Mutating a minibinder against a resolvase helix-turn-helix domain

The target, a resolvase HTH domain-containing protein from Alphaproteobacteria: MTQYDPAPAIALIASIQTQLDRLKALVQTSQATPDPKDARNKLPDGKLTPRGVEVCYRLFDAGKTRYAVSEAMGISYGAATYRYGAWEKEGGPDREKQPLA

The starting minibinder, 79 residues long: MSREEVLRIMEEYKDIFVEEIRKEVKSKEKLEKAVEMMADIVEDFKKNPEEGEYLLDATEEEIERMFRDSFEDILREVS

In silico complex, binder last:
Amino acid sequence: MTQYDPAPAIALIASIQTQLDRLKALVQTSQATPDPKDARNKLPDGKLTPRGVEVCYRLFDAGKTRYAVSEAMGISYGAATYRYGAWEKEGGPDREKQPLA
Amino acid sequence: MSREEVLRIMEEYKDIFVEEIRKEVKSKEKLEKAVEMMADIVEDFKKNPEEGEYLLDATEEEIERMFRDSFEDILREVS
Repeated sequence: MTQYDPAPAIALIASIQTQLDRLKALVQTSQATPDPKDARNKLPDGKLTPRGVEVCYRLFDAGKTRYAVSEAMGISYGAATYRYGAWEKEGGPDREKQPLA
Repeated sequence: MSREEVLRIMEEYKDIFVEEIRKEVKSKEKLEKAVEMMADIVEDFKKNPEEGEYLLDATEEEIERMFRDSFEDILREVS
């Protein structure tokens, strides 16, 4: 009498779930919210570096208002407003995110 | 549009929404902050020509929307 043994398939399912959890954790780590006060975000004159622009966009991704972003990044409300407009034009939360340098 | 045309439109809508802020905000301290925030939109366009470059391709309606959205955002924070 031959019976199908489901144990190997169940074990494989568990392994796949574990690997998906690991991949999820890696993705979440790369998506971690950066420090808006990081010195690398701004030039001495207060203009945003490319890193600072992406940090600003990630705050907008998280739903922060232009006011909240201006306070968090230490930039003027006008600067935050222009970053918001640029973020929208690039696709908002669906944009292609840039690595932080 | 030229930068001069965009700036003219921005100054017009800034003045309109500053007057609306004066009607809505009673605290002197909060009013001063709200007006400063609205003015920063225009001042930063003047100081940093590359930041608002995408507005050269905008319609007047899109510029008005930017100021209206900013007005609503500012009122939410100072009210």

The site was a mostly helical patch of the target, with three tyrosines, Tyr67, Tyr77 and Tyr82, alongside the basic residues Lys47, Arg66 and Arg83. Between Tyr77 and Tyr82 lay the small Gly78 and Ala79, near the start of a helix. The binder laid its second helix across this patch, with its third and fourth helices on either side. Every structure and binding effect described here was predicted by computer, and none was measured.

In each round, a script mutated the incumbent, the best design so far, and the variant was compared with it.

In round 1, D40N was expected to reduce affinity sharply. Binder Asp40, in helix 2, had only grazed target Ser76, Tyr77 and Gly78, yet the variant could not be docked reliably. Asparagine keeps the shape but drops the charge, so that charge may have mattered: the exposed backbone NH groups at the start of a helix often favor a carboxylate.

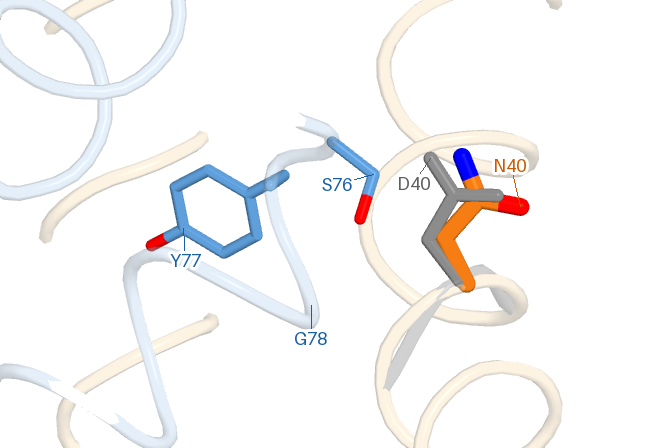
D40N overlaid on the incumbent's pose near target Ser76, Tyr77 and Gly78, with the old side chain gray, the new one orange and target residues blue. Dashes in these pictures mark polar contacts in a single prediction; the discussion ignores those that don't recur across predictions.

Round 2 combined D44R, G52A and E77D, and a large loss of affinity was expected. Binder Asp44 had hydrogen-bonded to target Ser76 and the Ala79 backbone, binder Gly52 had skimmed target Tyr82, and binder Glu77 had rested against target Tyr67. No dependable model emerged. Reversing the charge at 44 was a plausible cause, though not an isolated one.

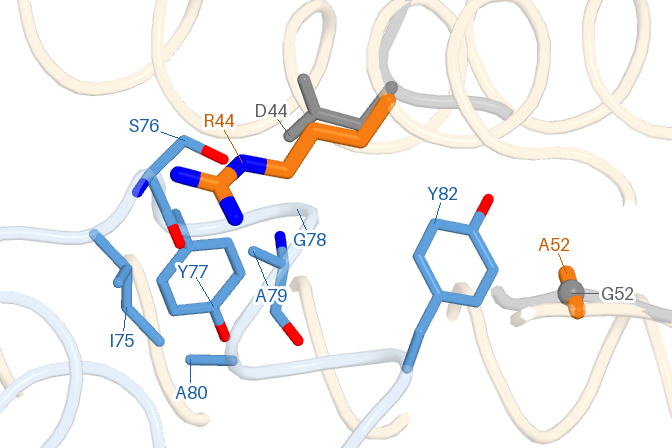
D44R and G52A overlaid on the incumbent's pose near target Ser76, Gly78, Ala79 and Tyr82.

M10Q, in round 3, was expected to enhance affinity. Methionine at this helix 1 position had hardly reached target Tyr82, whereas glutamine hydrogen-bonded to it, and binder Ile41 gained contact with target Thr81. An amide of similar length probably suited the tyrosine's polar tip better. The variant became the incumbent.

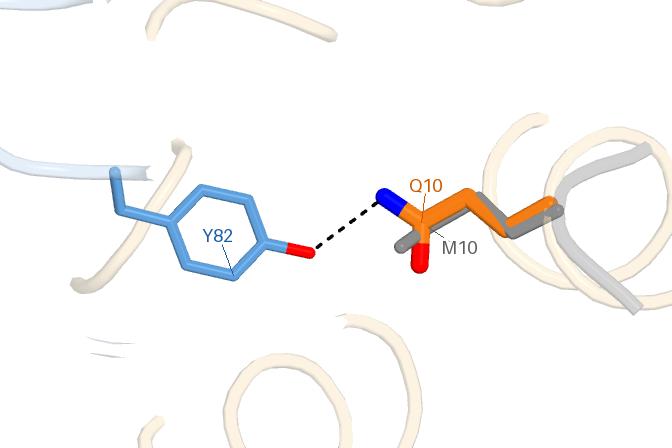
M10Q beside target Tyr82.

Round 4 brought D44E, G52A and S70A, which together were expected to enhance affinity and were carried forward. The longer binder Glu44 kept the bond to target Ser76 and lay against Ala79 instead of bonding to its backbone. Binder Ala52 set a methyl group against target Tyr82, while binder Ala70 gave up serine's bond to target Arg66 and most contact with Tyr77. Nearby, binder Asp40 now bonded to the backbone of target Tyr77 and Gly78, and binder Glu51 left target Tyr82 for a salt bridge with Arg83. No single mutation could be credited.

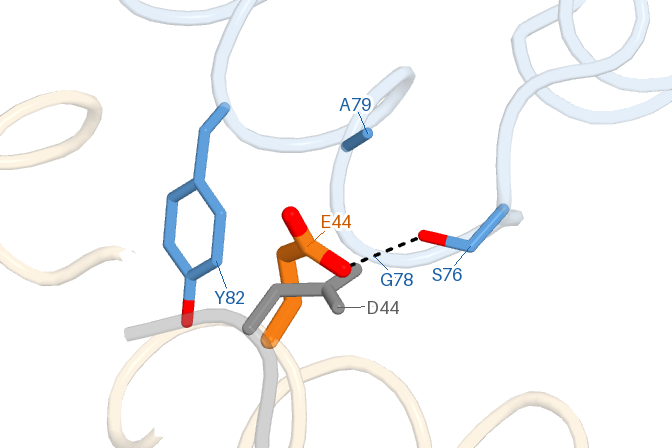
D44E with target Ser76, Gly78, Ala79 and Tyr82.

For I41F, E51S and L55F in round 5, the expectation was greatly reduced affinity. Binder Ile41 had fitted among target Tyr77, Thr81 and Tyr82, binder Leu55 had touched Tyr82, and binder Glu51 had paired with target Arg83. The variant's placement was uncertain. The new rings may have crowded the tyrosines, and serine cannot form a salt bridge.

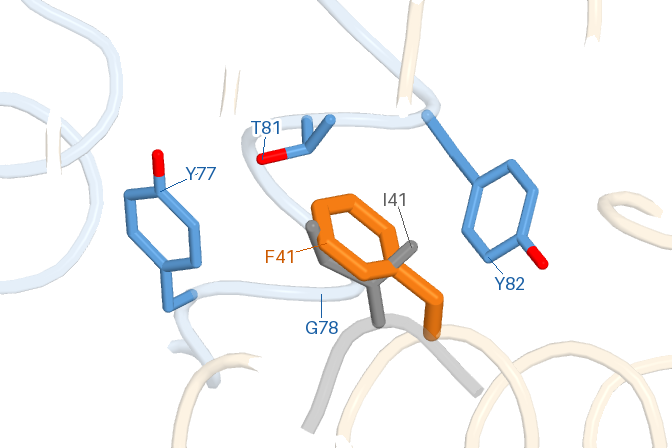
I41F with target Tyr77, Gly78, Thr81 and Tyr82.

Round 6 tried Q10S, K33M and D73Y, with affinity expected to fall steeply. Binder Gln10, Lys33 and Asp73 had hydrogen-bonded to target Tyr82, Tyr67 and Tyr77, respectively, and Asp73 also formed a salt bridge with target Arg66. No trustworthy complex resulted, perhaps because too much of this polar support was disturbed at once.

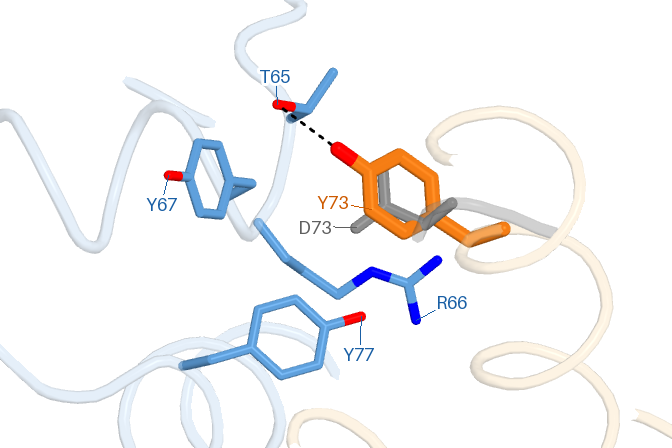
D73Y with target Thr65, Arg66, Tyr67 and Tyr77.

I41M, F45Y and A52G were expected to reduce affinity in round 7. Binder Met41 kept its contact with target Tyr77 and its backbone bond to Tyr82, but no longer nestled against Thr81 and Tyr82. Binder Tyr45 touched target Tyr82 as phenylalanine had, while binder Gly52 scarcely reached it. A looser fit around that ring was a likely explanation.

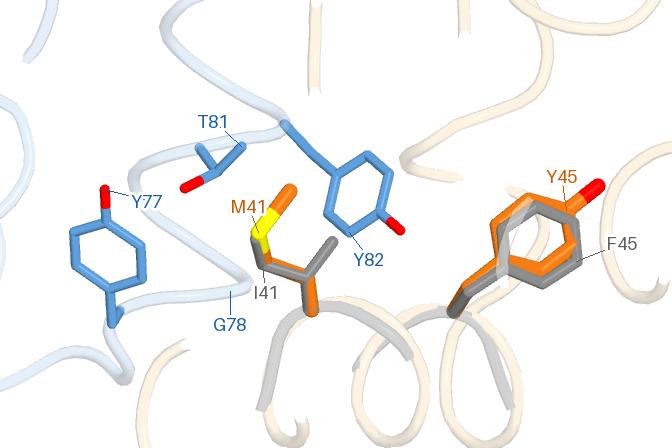
I41M and F45Y with target Tyr77, Gly78, Thr81 and Tyr82.

Round 8, with E36R, E44D and F45Y, was expected to reduce affinity substantially. The binder shifted, and its Gln10 and Lys33 lost target Tyr82 and Tyr67. Binder Asp44 merely touched target Ser76, and binder Tyr45 had no stable partner. Binder position 36 made no lasting contact before or after, so the contacts did not reveal what drove the shift.

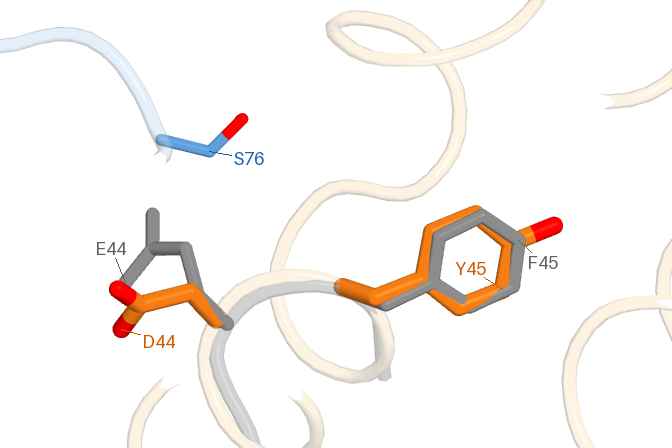
E44D and F45Y near target Ser76, with the incumbent overlaid on the variant's pose.

In round 9, D40L, E44L and D73S carried an expectation of much weaker affinity. They removed the binder carboxylates that had engaged the target's Tyr77 and Gly78 backbone, Ser76 and Arg66, and no reliable arrangement was found. Leucine side chains cannot hydrogen-bond, which probably left polar target groups unsatisfied.

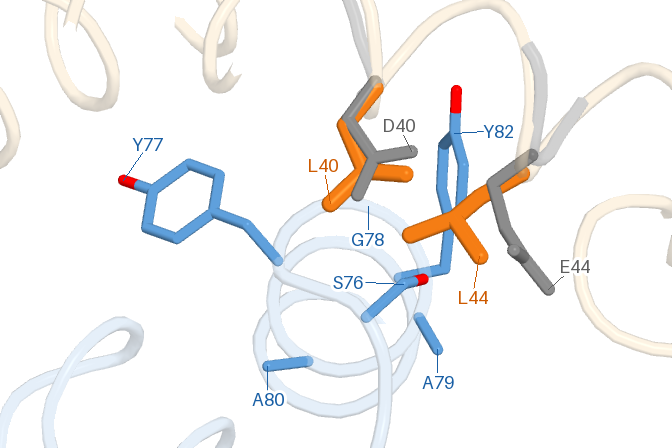
E44L and D40L overlaid on the incumbent's pose along target Ser76 to Ala80 and Tyr82.

Round 10 tested F45Y alone, and it was expected to reduce affinity heavily. Binder Phe45 had leaned on target Tyr82, and the variant could not be placed with confidence. The added hydroxyl may have been hard to accommodate in this version of the binder.

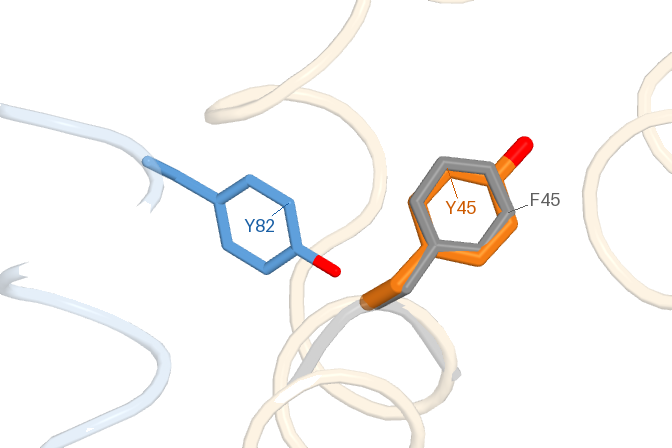
F45Y overlaid on the incumbent's pose beside target Tyr82.

A large drop in affinity was expected from K33E, I41V and E44Q in round 11. The binder adopted a different orientation, in which its Glu33 lost target Tyr67 and its smaller Val41 retained only target Tyr77. Binder Gln44 touched target Ser76 and bonded to the Tyr77 backbone instead. Altered charges and reduced bulk could each have contributed.

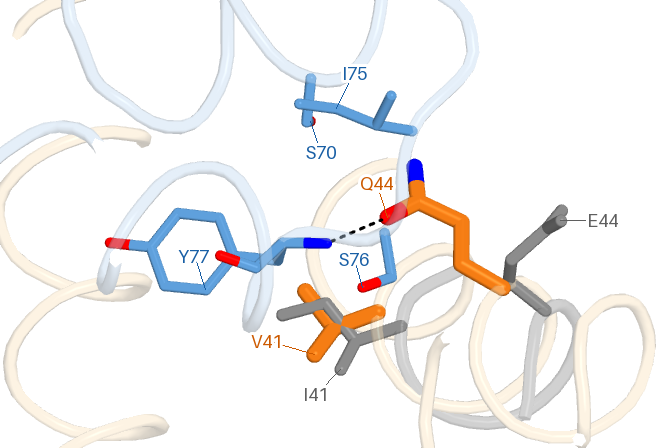
E44Q and I41V near target Ile75, Ser76 and Tyr77, with the incumbent overlaid on the variant's pose.

Round 12 introduced I41L, L55M and D73Y, for which affinity was expected to be far lower. Binder Leu41 kept target Thr81 and the backbone bond to Tyr82 but no longer fitted against either tyrosine, although binder Met55 still touched Tyr82. Binder Tyr73 met target Thr65, abandoning Arg66 and Tyr77, and binder Asp69 lost its backbone bond to target Arg66. The result suggested that isoleucine's shape, the charge at 73, or both, mattered.

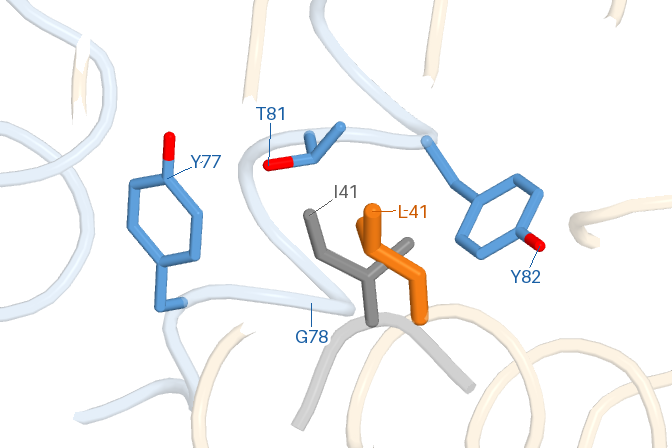
I41L with target Tyr77, Gly78, Thr81 and Tyr82.

V35I, F45Y and D69S, in round 13, were expected to enhance affinity, and this variant became the incumbent. Binder Ser69, in helix 4, kept the backbone bond to target Arg66 and added a side-chain hydrogen bond to it. Binder Tyr45 lay against target Tyr82, and binder position 35 stayed off the interface. Since F45Y alone had fared poorly, its effect apparently depended on the accompanying mutations, though the contacts did not show how.

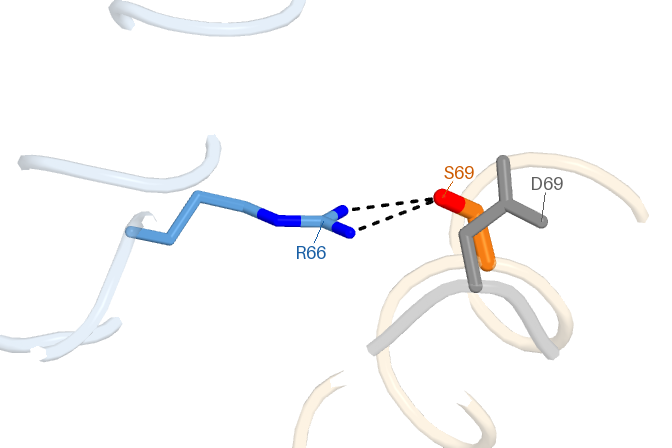
D69S beside target Arg66.

Round 14 made only E36K, which was expected to reduce affinity greatly. Binder Glu36 had no persistent target partner, yet the variant yielded no credible complex. The contacts did not explain this. Added positive charge near a basic site was one possibility, consistent with round 8, which included E36R.

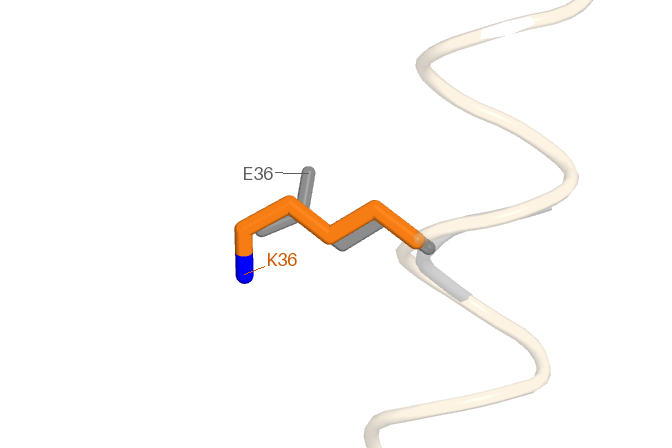
E36K overlaid on the incumbent's pose, with no target residue close enough to draw.

With E51A in round 15, a steep decline in affinity was expected. Binder Glu51 had held target Arg83 through a salt bridge and a backbone hydrogen bond, and alanine kept neither. The binder moved, and its Gln10 and Lys33 lost their target tyrosines, suggesting that this charge pair helped orient the whole interface.

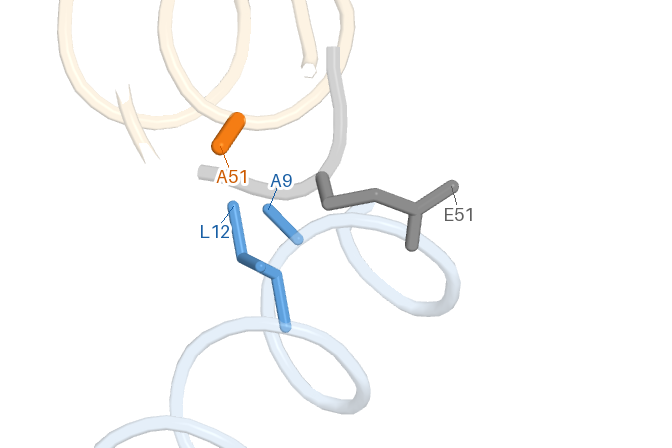
E51A near target Ala9 and Leu12, with the incumbent overlaid on the variant's pose.

In round 16, A39V was expected to leave affinity essentially unchanged. Neither side chain at this helix 2 position engaged the target consistently, so the extra bulk probably had room. The incumbent stayed.

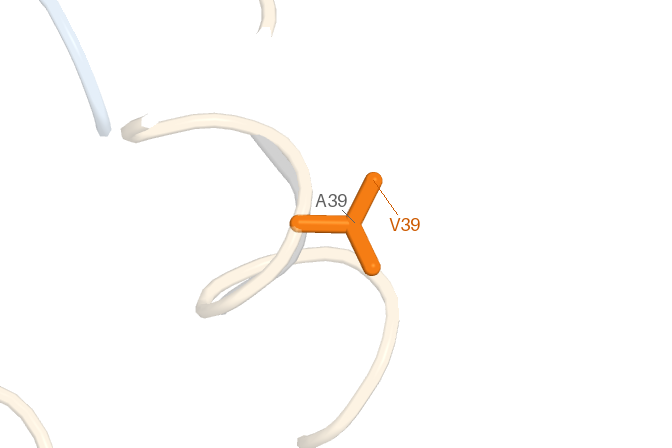
A39V, with no target residue close enough to draw.

Round 17 restored three starting residues through E44D, S69D and A70S, and was expected to reduce affinity. Binder Asp44 bonded to target Ser76 and the Gly78 and Ala79 backbone but lost Tyr82. Binder Asp69 lacked serine's side-chain bond to target Arg66, while binder Ser70 regained contact with Arg66 and Tyr77. The restored hydrogen bonds apparently did not make up for what was lost.

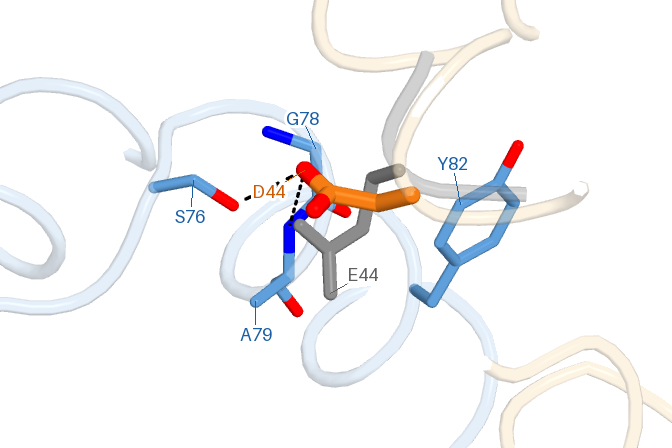
E44D with target Ser76, Gly78, Ala79 and Tyr82.

The best design overall came from round 13 and carried M10Q, V35I, D44E, F45Y, G52A, D69S and S70A. Its interface was modelled with confidence, and its affinity was expected to be far higher than that of the starting design.

Its sequence: MSREEVLRIQEEYKDIFVEEIRKEVKSKEKLEKAIEMMADIVEEYKKNPEEAEYLLDATEEEIERMFRSAFEDILREVS

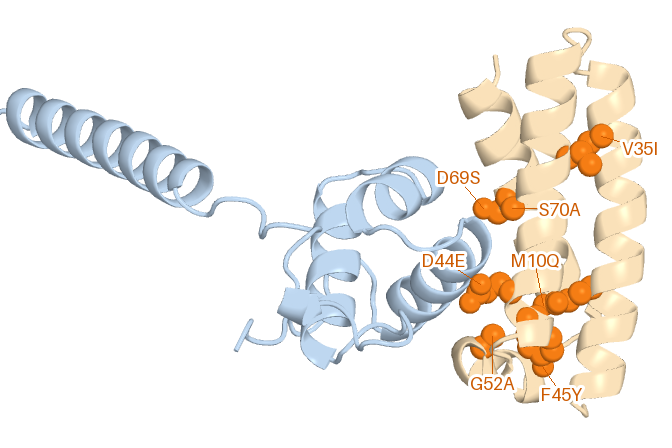
The final complex, with the target pale blue, the binder pale orange and side chains that differ from the start as orange spheres.

The predictions favored a close nonpolar fit around the target's tyrosines. Binder Ile41 sat between target Tyr77 and Tyr82, and every variant replacing it fared worse, though always with other mutations present. Binder Ala52, Leu55, Met66 and an aromatic residue at 45 surrounded target Tyr82, while binder Met37 and Ile74 covered target Tyr77. Binder Gln10 and Lys33 supplied hydrogen bonds to target Tyr82 and Tyr67.

Around that core, the predictions favored acids: binder Asp40 and Glu44 along target Ser76 to Ala79, binder Glu51 at target Arg83, and binder Asp73, joined by Ser69, at target Arg66. They argued against neutralizing binder positions 40 or 51, placing a positive charge at 36, or introducing tyrosine at 45 on its own. With less certainty, they also disfavored reshaping Ile41 or removing the acids at 44 and 73.